User: The target is a LytR/AlgR family response regulator transcription factor from Pedobacter.

Target sequence: MKQLLDKNSKNKKAYNCVVIDDEPHVLFQISDYVSAVRKLKLVASFLKPVDGINFINSTNTRIDFLFLDISMQVLNGIETASLLRDKVQFLIFITAYEKYAIEAFHADCDAFVLKPISFEKLLNTVNLLLKKHHRLK

Starting minibinder: PLSPAEQESFVRFLVRFALERREAVERLAAESGDDDFRPPRSPSAYAAAIGLPEEYEGAFEEADRILRELLQ

Predicted complex (target, then binder):
Amino acid sequence: MKQLLDKNSKNKKAYNCVVIDDEPHVLFQISDYVSAVRKLKLVASFLKPVDGINFINSTNTRIDFLFLDISMQVLNGIETASLLRDKVQFLIFITAYEKYAIEAFHADCDAFVLKPISFEKLLNTVNLLLKKHHRLK
Amino acid sequence: PLSPAEQESFVRFLVRFALERREAVERLAAESGDDDFRPPRSPSAYAAAIGLPEEYEGAFEEADRILRELLQ
């Protein structure tokens, strides 16, 4: 019953997602989670930040979600976020390092998520951001 | 290229991850409906869409083989 009412809202275009993560296991993991959700579309994923930056700067596709992991070079991740902030609708930091929450805040990230990330955590984060954005419109 | 140990480690990761993710999707679909999620796919089906170097292709193929055997 609830599904019938939701189907009209689900006829909308899928949200375009990009993943940038220099750790192969995590890049695959996050990319797979995104691909499992019908309202999300994995547009591209990148092991190297420079490739992700070049793609996002050159694409005509609106990017709704950027999942950006800060690895051993945390300052490079923060700089990448700052360069891409205005190019993506929602910017989600994923990191093992709780101590960089302040730096992520200064980069105007919409969410800061600690590893390990689960499918449920990723989905809940996406849903929360979409709900918050809808409420503010 | 991946060393044999690196490939074995990544294959083990892929197999474990695929099984865990299948369970998570099944649990969430039971709560909210199947229409929210795409059907599970083998690791190699994602390989071309994921920006990993070609040296990982062998690991995806081996993980597919193991998963087919485990899920029979």

How does this design sit?

Expert: Its first helix lies along a target helix, with binder F10, F13, L14 and F17 covering the stretch from target P24 to Y33. Binder R21 and R27 form salt bridges with target D32 and E120, respectively, and binder A24, V25, L28 and F37 gather around target F119. The binder's loop hydrogen-bonds around target R38, while binder Y46, I50 and F60 close over target F28.

All structures and binding changes here are computed by a structure prediction model, not measured. Each trial is compared with the template, the best design so far.

User: What does R27Y+R38M do to the starting design?

Expert: Predicted affinity decreases sharply. Binder Y27 loses the salt bridge to target E120. Binder M38 keeps its backbone bond to target A36, but lacks arginine's hydrogen bonds to the backbone of target S35, V37, R38 and L40. Either loss could contribute.

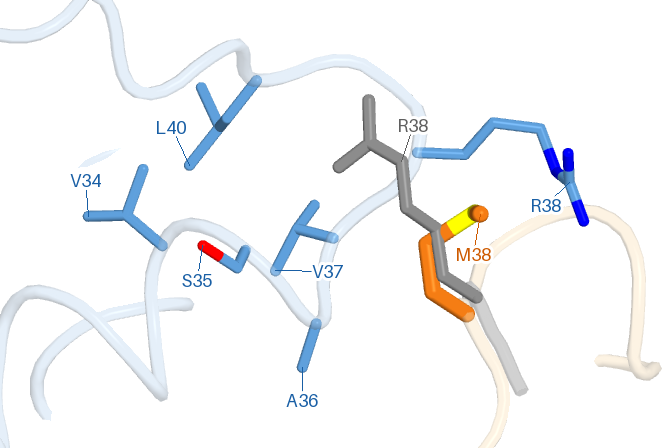
R38M near target S35 to R38 and L40, with the old side chain gray, the new one orange and target residues blue. Throughout, dashed lines are the polar contacts of just the one model drawn; the description keeps to bonds found in a majority of the models.

User: And D35L+D36I, in the binder's loop?

Expert: Predicted binding is essentially unchanged. Both positions hold target R38 through backbone hydrogen bonds, which survive the swaps. Binder I36 adds packing against target M1 and L5, to no evident benefit.

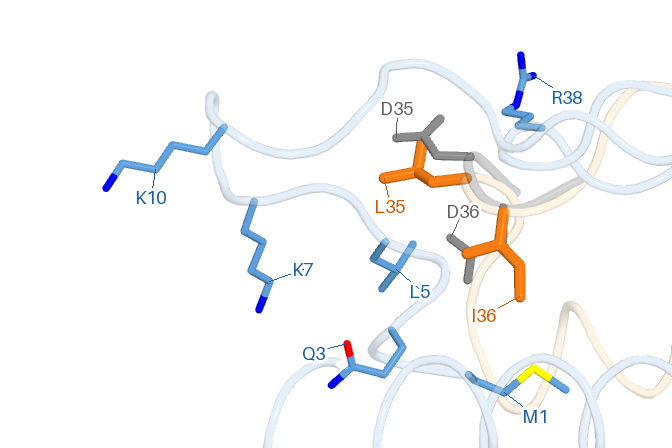
D35L and D36I with target M1, L5, R38 and nearby residues.

User: What about F10L+R21G?

Expert: The calculation strongly disfavors it and gives no reliable pose. In the template, binder F10 covers target P24 and H25, and binder R21 pairs with target D32. Glycine removes that charge and tends to destabilize helices, a plausible cause, though the smaller leucine may matter too.

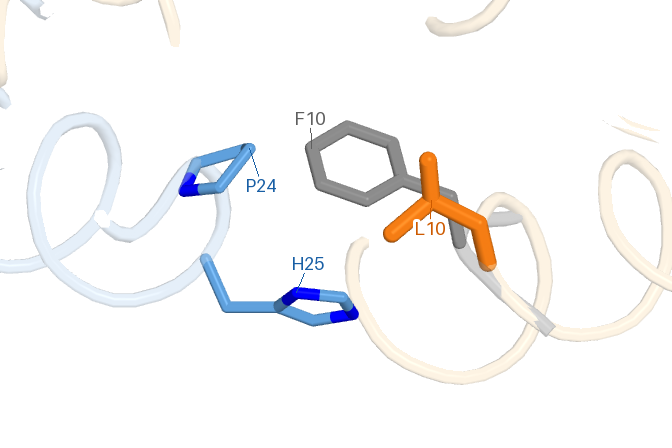
F10L, laid onto the template's pose, beside target P24 and H25.

User: How does R38L+P39T fare?

Expert: Predicted binding is reduced. Like methionine, binder L38 retains the bond to target A36 but cannot donate side-chain hydrogen bonds. Binder T39 gives up proline's faint contact with target R38, and may also loosen the loop.

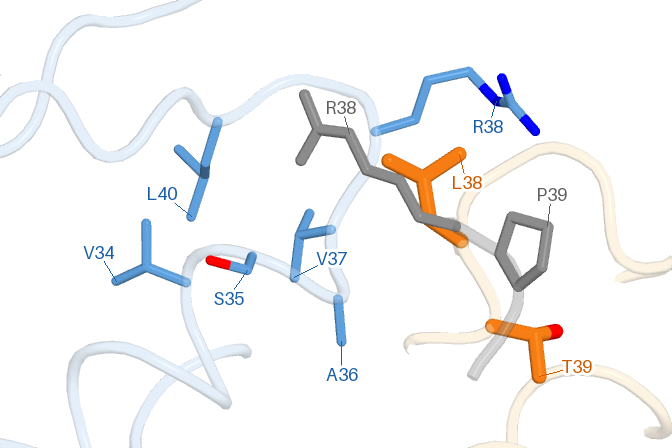
R38L and P39T beside target V34 to R38 and L40.

User: What happens with I50L+P53L?

Expert: This variant is far less likely to bind, by the model, which cannot place it confidently. Binder I50 originally rests on target F28 and S31, and binder P53 on target L47. Both replacements are hydrophobic, so side-chain shape or proline's rigidity may be what matters.

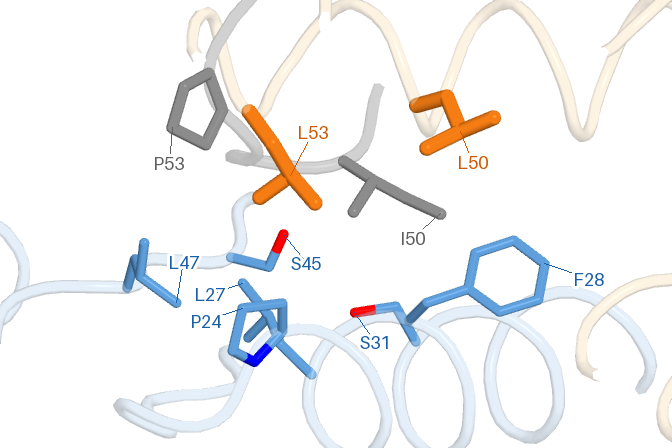
I50L and P53L, overlaid on the template's pose, near target F28, S31 and L47.

User: And G33H+Y46S?

Expert: The pair is predicted to be neutral. Binder position 33 stays clear of the target, while binder S46 abandons tyrosine's packing on target F28, D32 and S35 and its hydrogen bond to D32. Binder R27 also loses its salt bridge. The contacts don't explain this tolerance, but it suggests neither the tyrosine nor that bridge is essential.

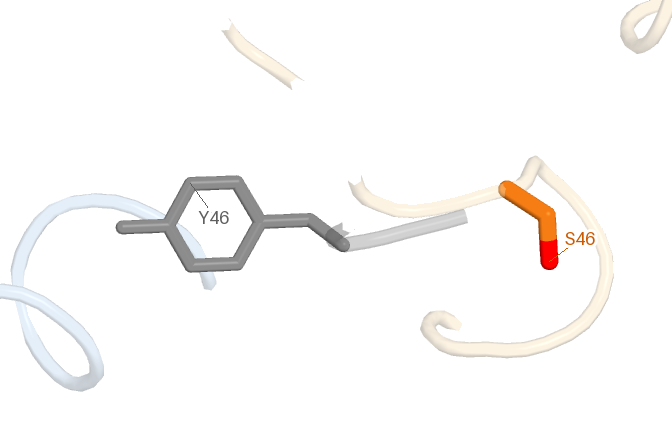
Y46S, with the old binder laid onto the new pose and no target residue close enough to draw.

User: What does F10A+P53Y do?

Expert: Predicted affinity falls steeply, and the pose becomes uncertain. Alanine removes the binder ring covering target P24 and H25, and a bulky tyrosine replaces the proline against target L47. Both positions have now featured in two large losses, though never alone.

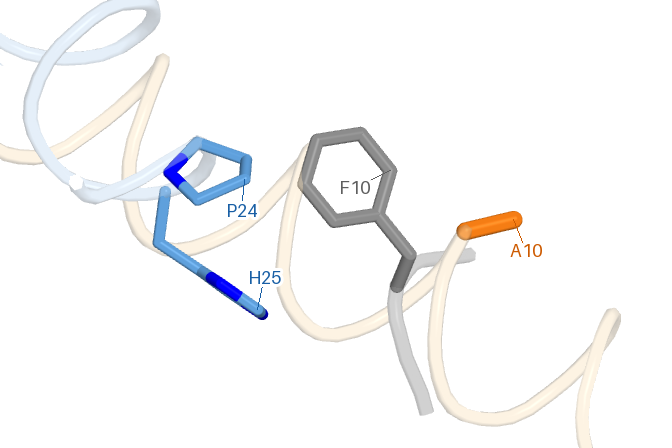
F10A, placed on the template's pose, with target P24 and H25.

User: How about A24F+Y56I?

Expert: The calculation disfavors it. Binder F24 reaches target E120 as well as F119, and binder I56 still touches target P24. However, binder L28 comes away from target E120, binder F10 from target P24, and binder F13 from target F28. The added bulk may shift the first helix.

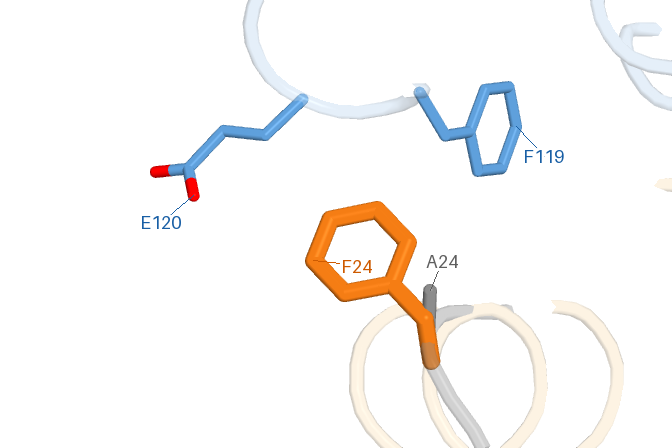
A24F beside target F119 and E120.

User: What comes of S9E+D36E?

Expert: Predicted affinity increases, and this becomes the template. Binder S9 has no lasting contact, whereas the longer E9 packs against target H25 and hydrogen-bonds to it. Binder E36 keeps the backbone bond to target R38. The new histidine contact is a possible explanation, but neither edit is isolated.

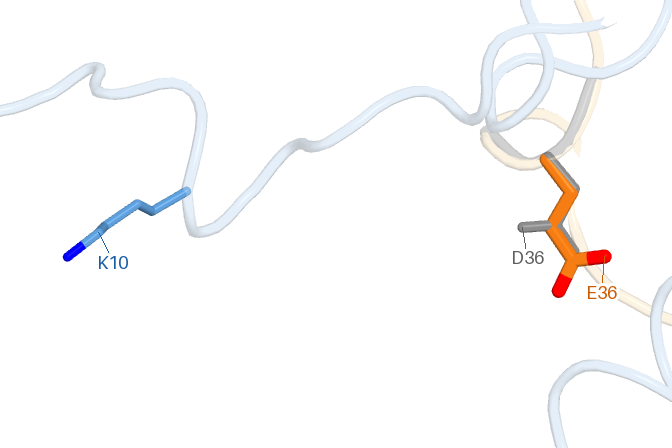
D36E near target K10.

User: And F37D+Y46V on that template?

Expert: It is predicted to be strongly deleterious, with no dependable pose. Aspartate puts a charge where binder F37 meets hydrophobic target F119 and L123, and valine removes the binder ring beside target F28. Since serine is tolerated at binder position 46, the aspartate is the likelier cause.

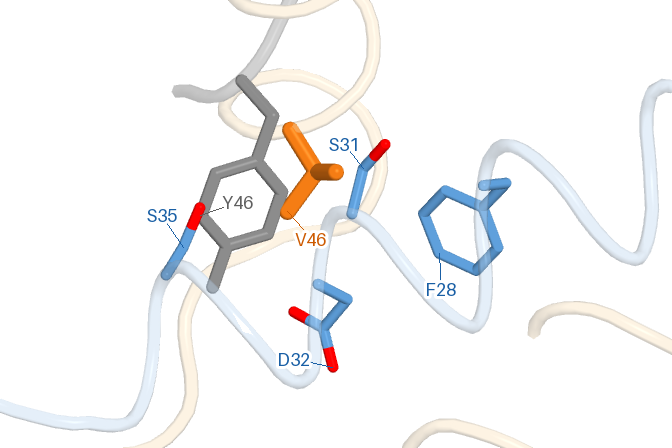
Y46V with target F28, S31, D32 and S35.

User: What about F17N+F37Y?

Expert: Predicted binding is improved, and both edits carry forward. Binder F17 packs against target F28, Q29, D32 and Y33, a largely polar patch; N17 instead hydrogen-bonds to Q29, D32 and Y33. Binder Y37 preserves the packing on target F119 and L123, and binder R21 now reaches F119 too. An amide plausibly suits that polar patch better than a bare ring.

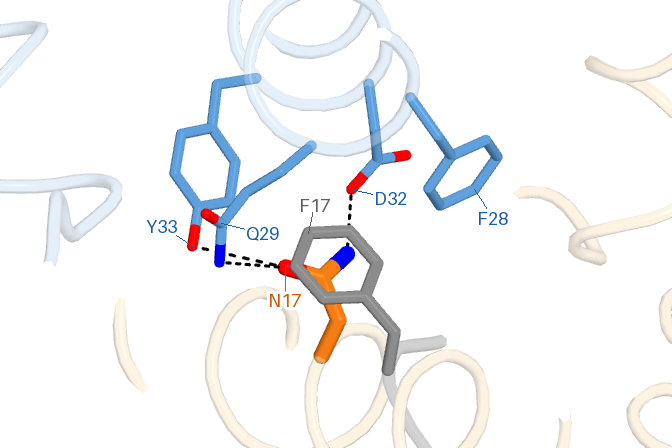
F17N among target F28, Q29, D32 and Y33.

User: How does R21W+R27N turn out?

Expert: Predicted binding is greatly reduced, and the model finds no convincing placement. Neither new binder residue can maintain the salt bridges to target D32 and E120. Because the E120 bridge disappears harmlessly in the G33H+Y46S trial, suspicion falls more on losing binder R21.

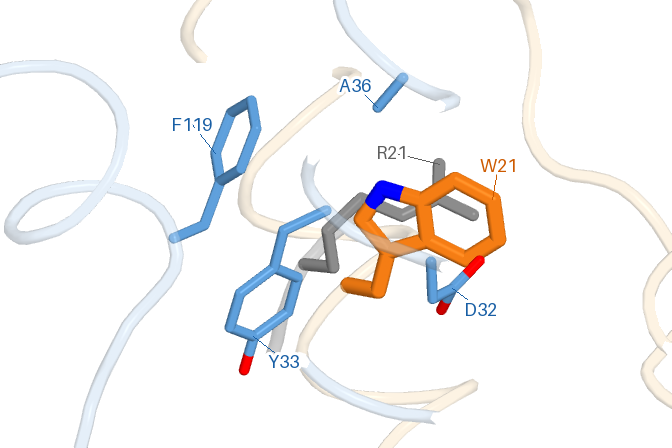
R21W with target D32, Y33, A36 and F119.

User: And D35E+Y46L?

Expert: The calculation favors this pair, making it the new template. Binder E35 keeps the backbone bond to target R38. Binder L46 stays on target F28 and D32 but trades S35 for S31, and binder L52 joins the packing on F28. Leucine may let this cluster settle better. Binder F13 leaves target F28 and binder E9 leaves target H25, so the histidine bond appears dispensable.

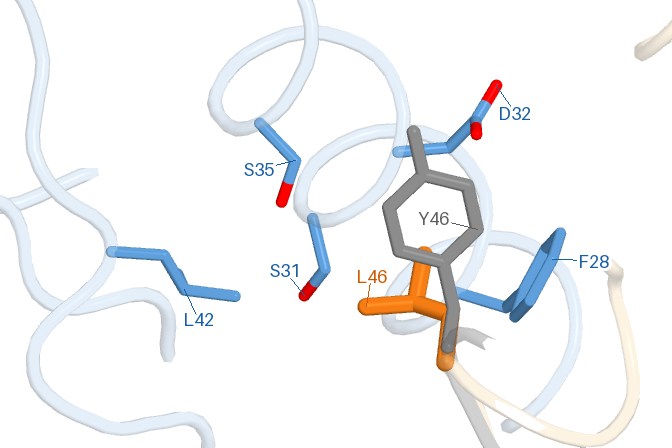
Y46L beside target F28, S31, D32, S35 and L42.

User: What does Y37F+A49R do?

Expert: Predicted affinity holds about steady. Binder Y37 now packs on target F119 without L123, and F37 restores the L123 contact. Binder R49 adds a hydrogen bond to the backbone of target L42, where alanine makes no contact. The extra contacts bring no net gain, so the template stays.

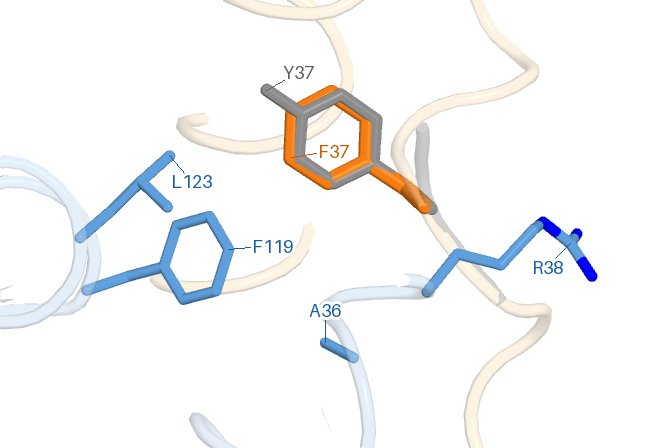
Y37F with target A36, R38, F119 and L123.

User: What about R38Q+Y56V?

Expert: It is predicted to be neutral. Binder Q38 keeps hydrogen bonds to the backbone of target S35 and A36, loses arginine's others, and removes a positive charge close to target R38. Binder V56 no longer reaches target P24. Unlike methionine or leucine, glutamine has a side-chain donor, which may be enough here.

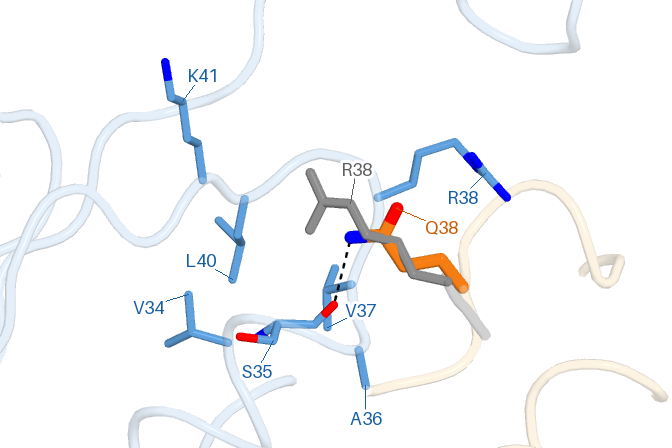
R38Q beside target V34 to R38, L40 and K41.

User: And Y37F+R41I?

Expert: The model finds it about as likely to bind as the template. Binder F37 again adds target L123 to its packing on F119. Binder R41 has no stable contact to lose, and I41 only grazes target D32.

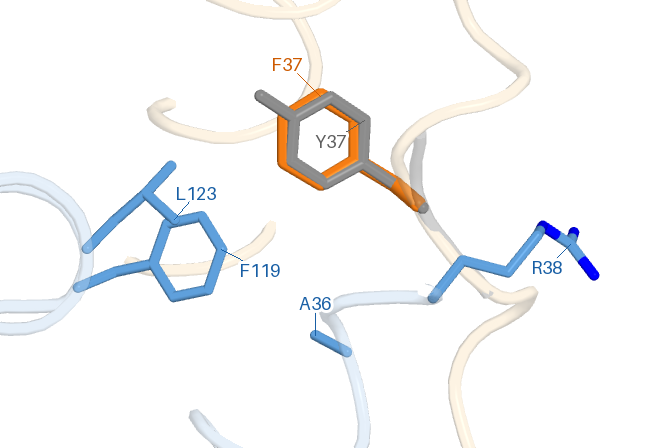
Y37F near target F119, L123, A36 and R38.

User: How does N17Y+Y37D fare?

Expert: Predicted affinity drops heavily, leaving no trustworthy pose. Tyrosine replaces the compact binder amide bonded to target Q29, D32 and Y33, and aspartate replaces the binder ring on target F119. Both trials with aspartate at binder position 37 show large losses, suggesting that charge suits this spot poorly, though Y17 may contribute.

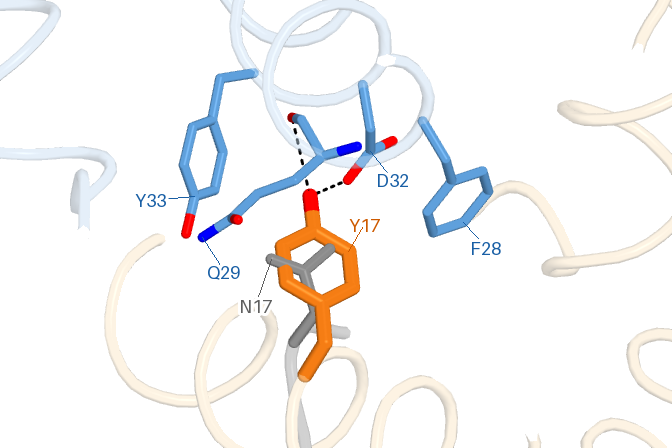
N17Y with target F28, Q29, D32 and Y33.

User: What happens with S32L+Y37F?

Expert: Predicted binding is about the same. Binder L32 brushes target L123, where serine makes no contact, binder F37 packs on target F119 and L123, and binder L28 regains target E120. The rings at binder position 37 look interchangeable, which points to N17 as the likelier source of the gain from F17N+F37Y.

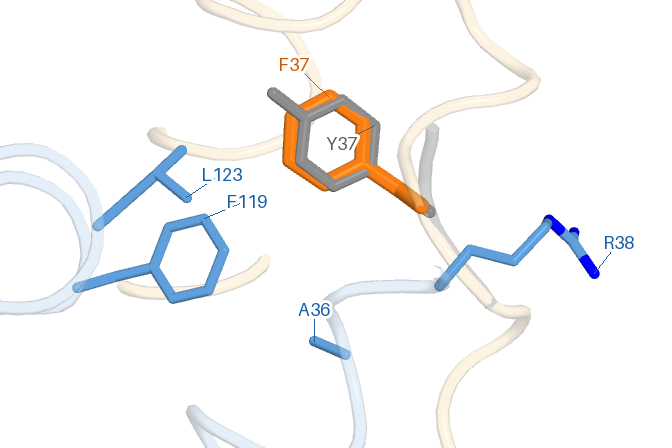
Y37F beside target A36, R38, F119 and L123.

User: And D34A+R41I?

Expert: The calculation shows no real preference. Neither aspartate nor alanine at binder position 34 engages the target, and binder I41 merely skims target S35. Both positions appear peripheral.

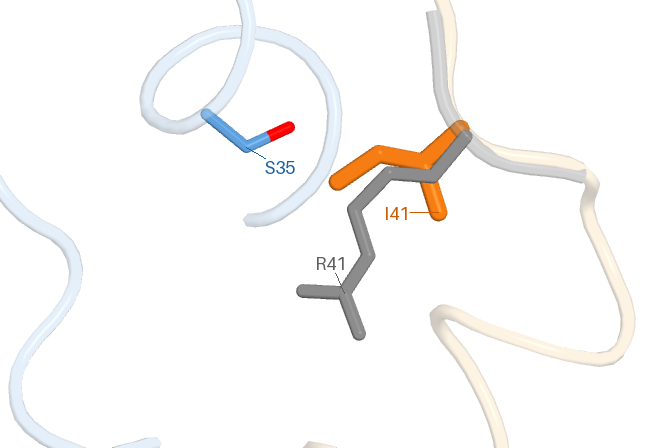
R41I near target S35.

User: Which design is best overall?

Expert: The one carrying S9E+F17N+D35E+D36E+F37Y+Y46L. Its predicted binding is far better than the starting design's, and its modelled interface is confident.

Final sequence: PLSPAEQEEFVRFLVRNALERREAVERLAAESGDEEYRPPRSPSALAAAIGLPEEYEGAFEEADRILRELLQ

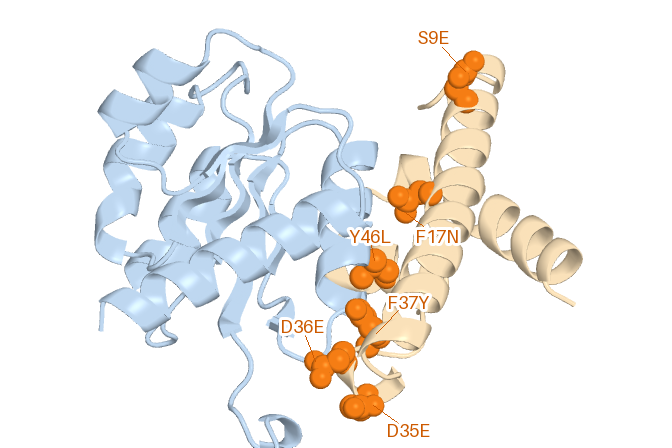
The final complex, target pale blue and binder pale orange, with side chains that differ from the start as orange spheres.

User: What does this target want from a binder?

Expert: The predictions favor polar groups in the middle of the site, with hydrophobic packing on either side. Binder N17 supplies an amide to target Q29, D32 and Y33, and binder R21 a positive charge to D32. Target F119 suits an aromatic ring at binder position 37, either F or Y, supported by binder A24, V25 and L28. Around target F28 and P24, the favored arrangement has binder F10, L14, L46, I50, L52 and F60, with binder P53 against target L47.

Binder positions 35 and 36 hold target R38 through their backbone and tolerate varied side chains. Binder position 38 seems to need a hydrogen-bond donor, R or Q.

The predictions disfavor variants with aspartate at binder position 37, a hydrophobic residue at 38, a bulky one at 24, or replacements for binder F10, R21, I50 or P53. Since the edits all come in pairs, these individual preferences remain inferences.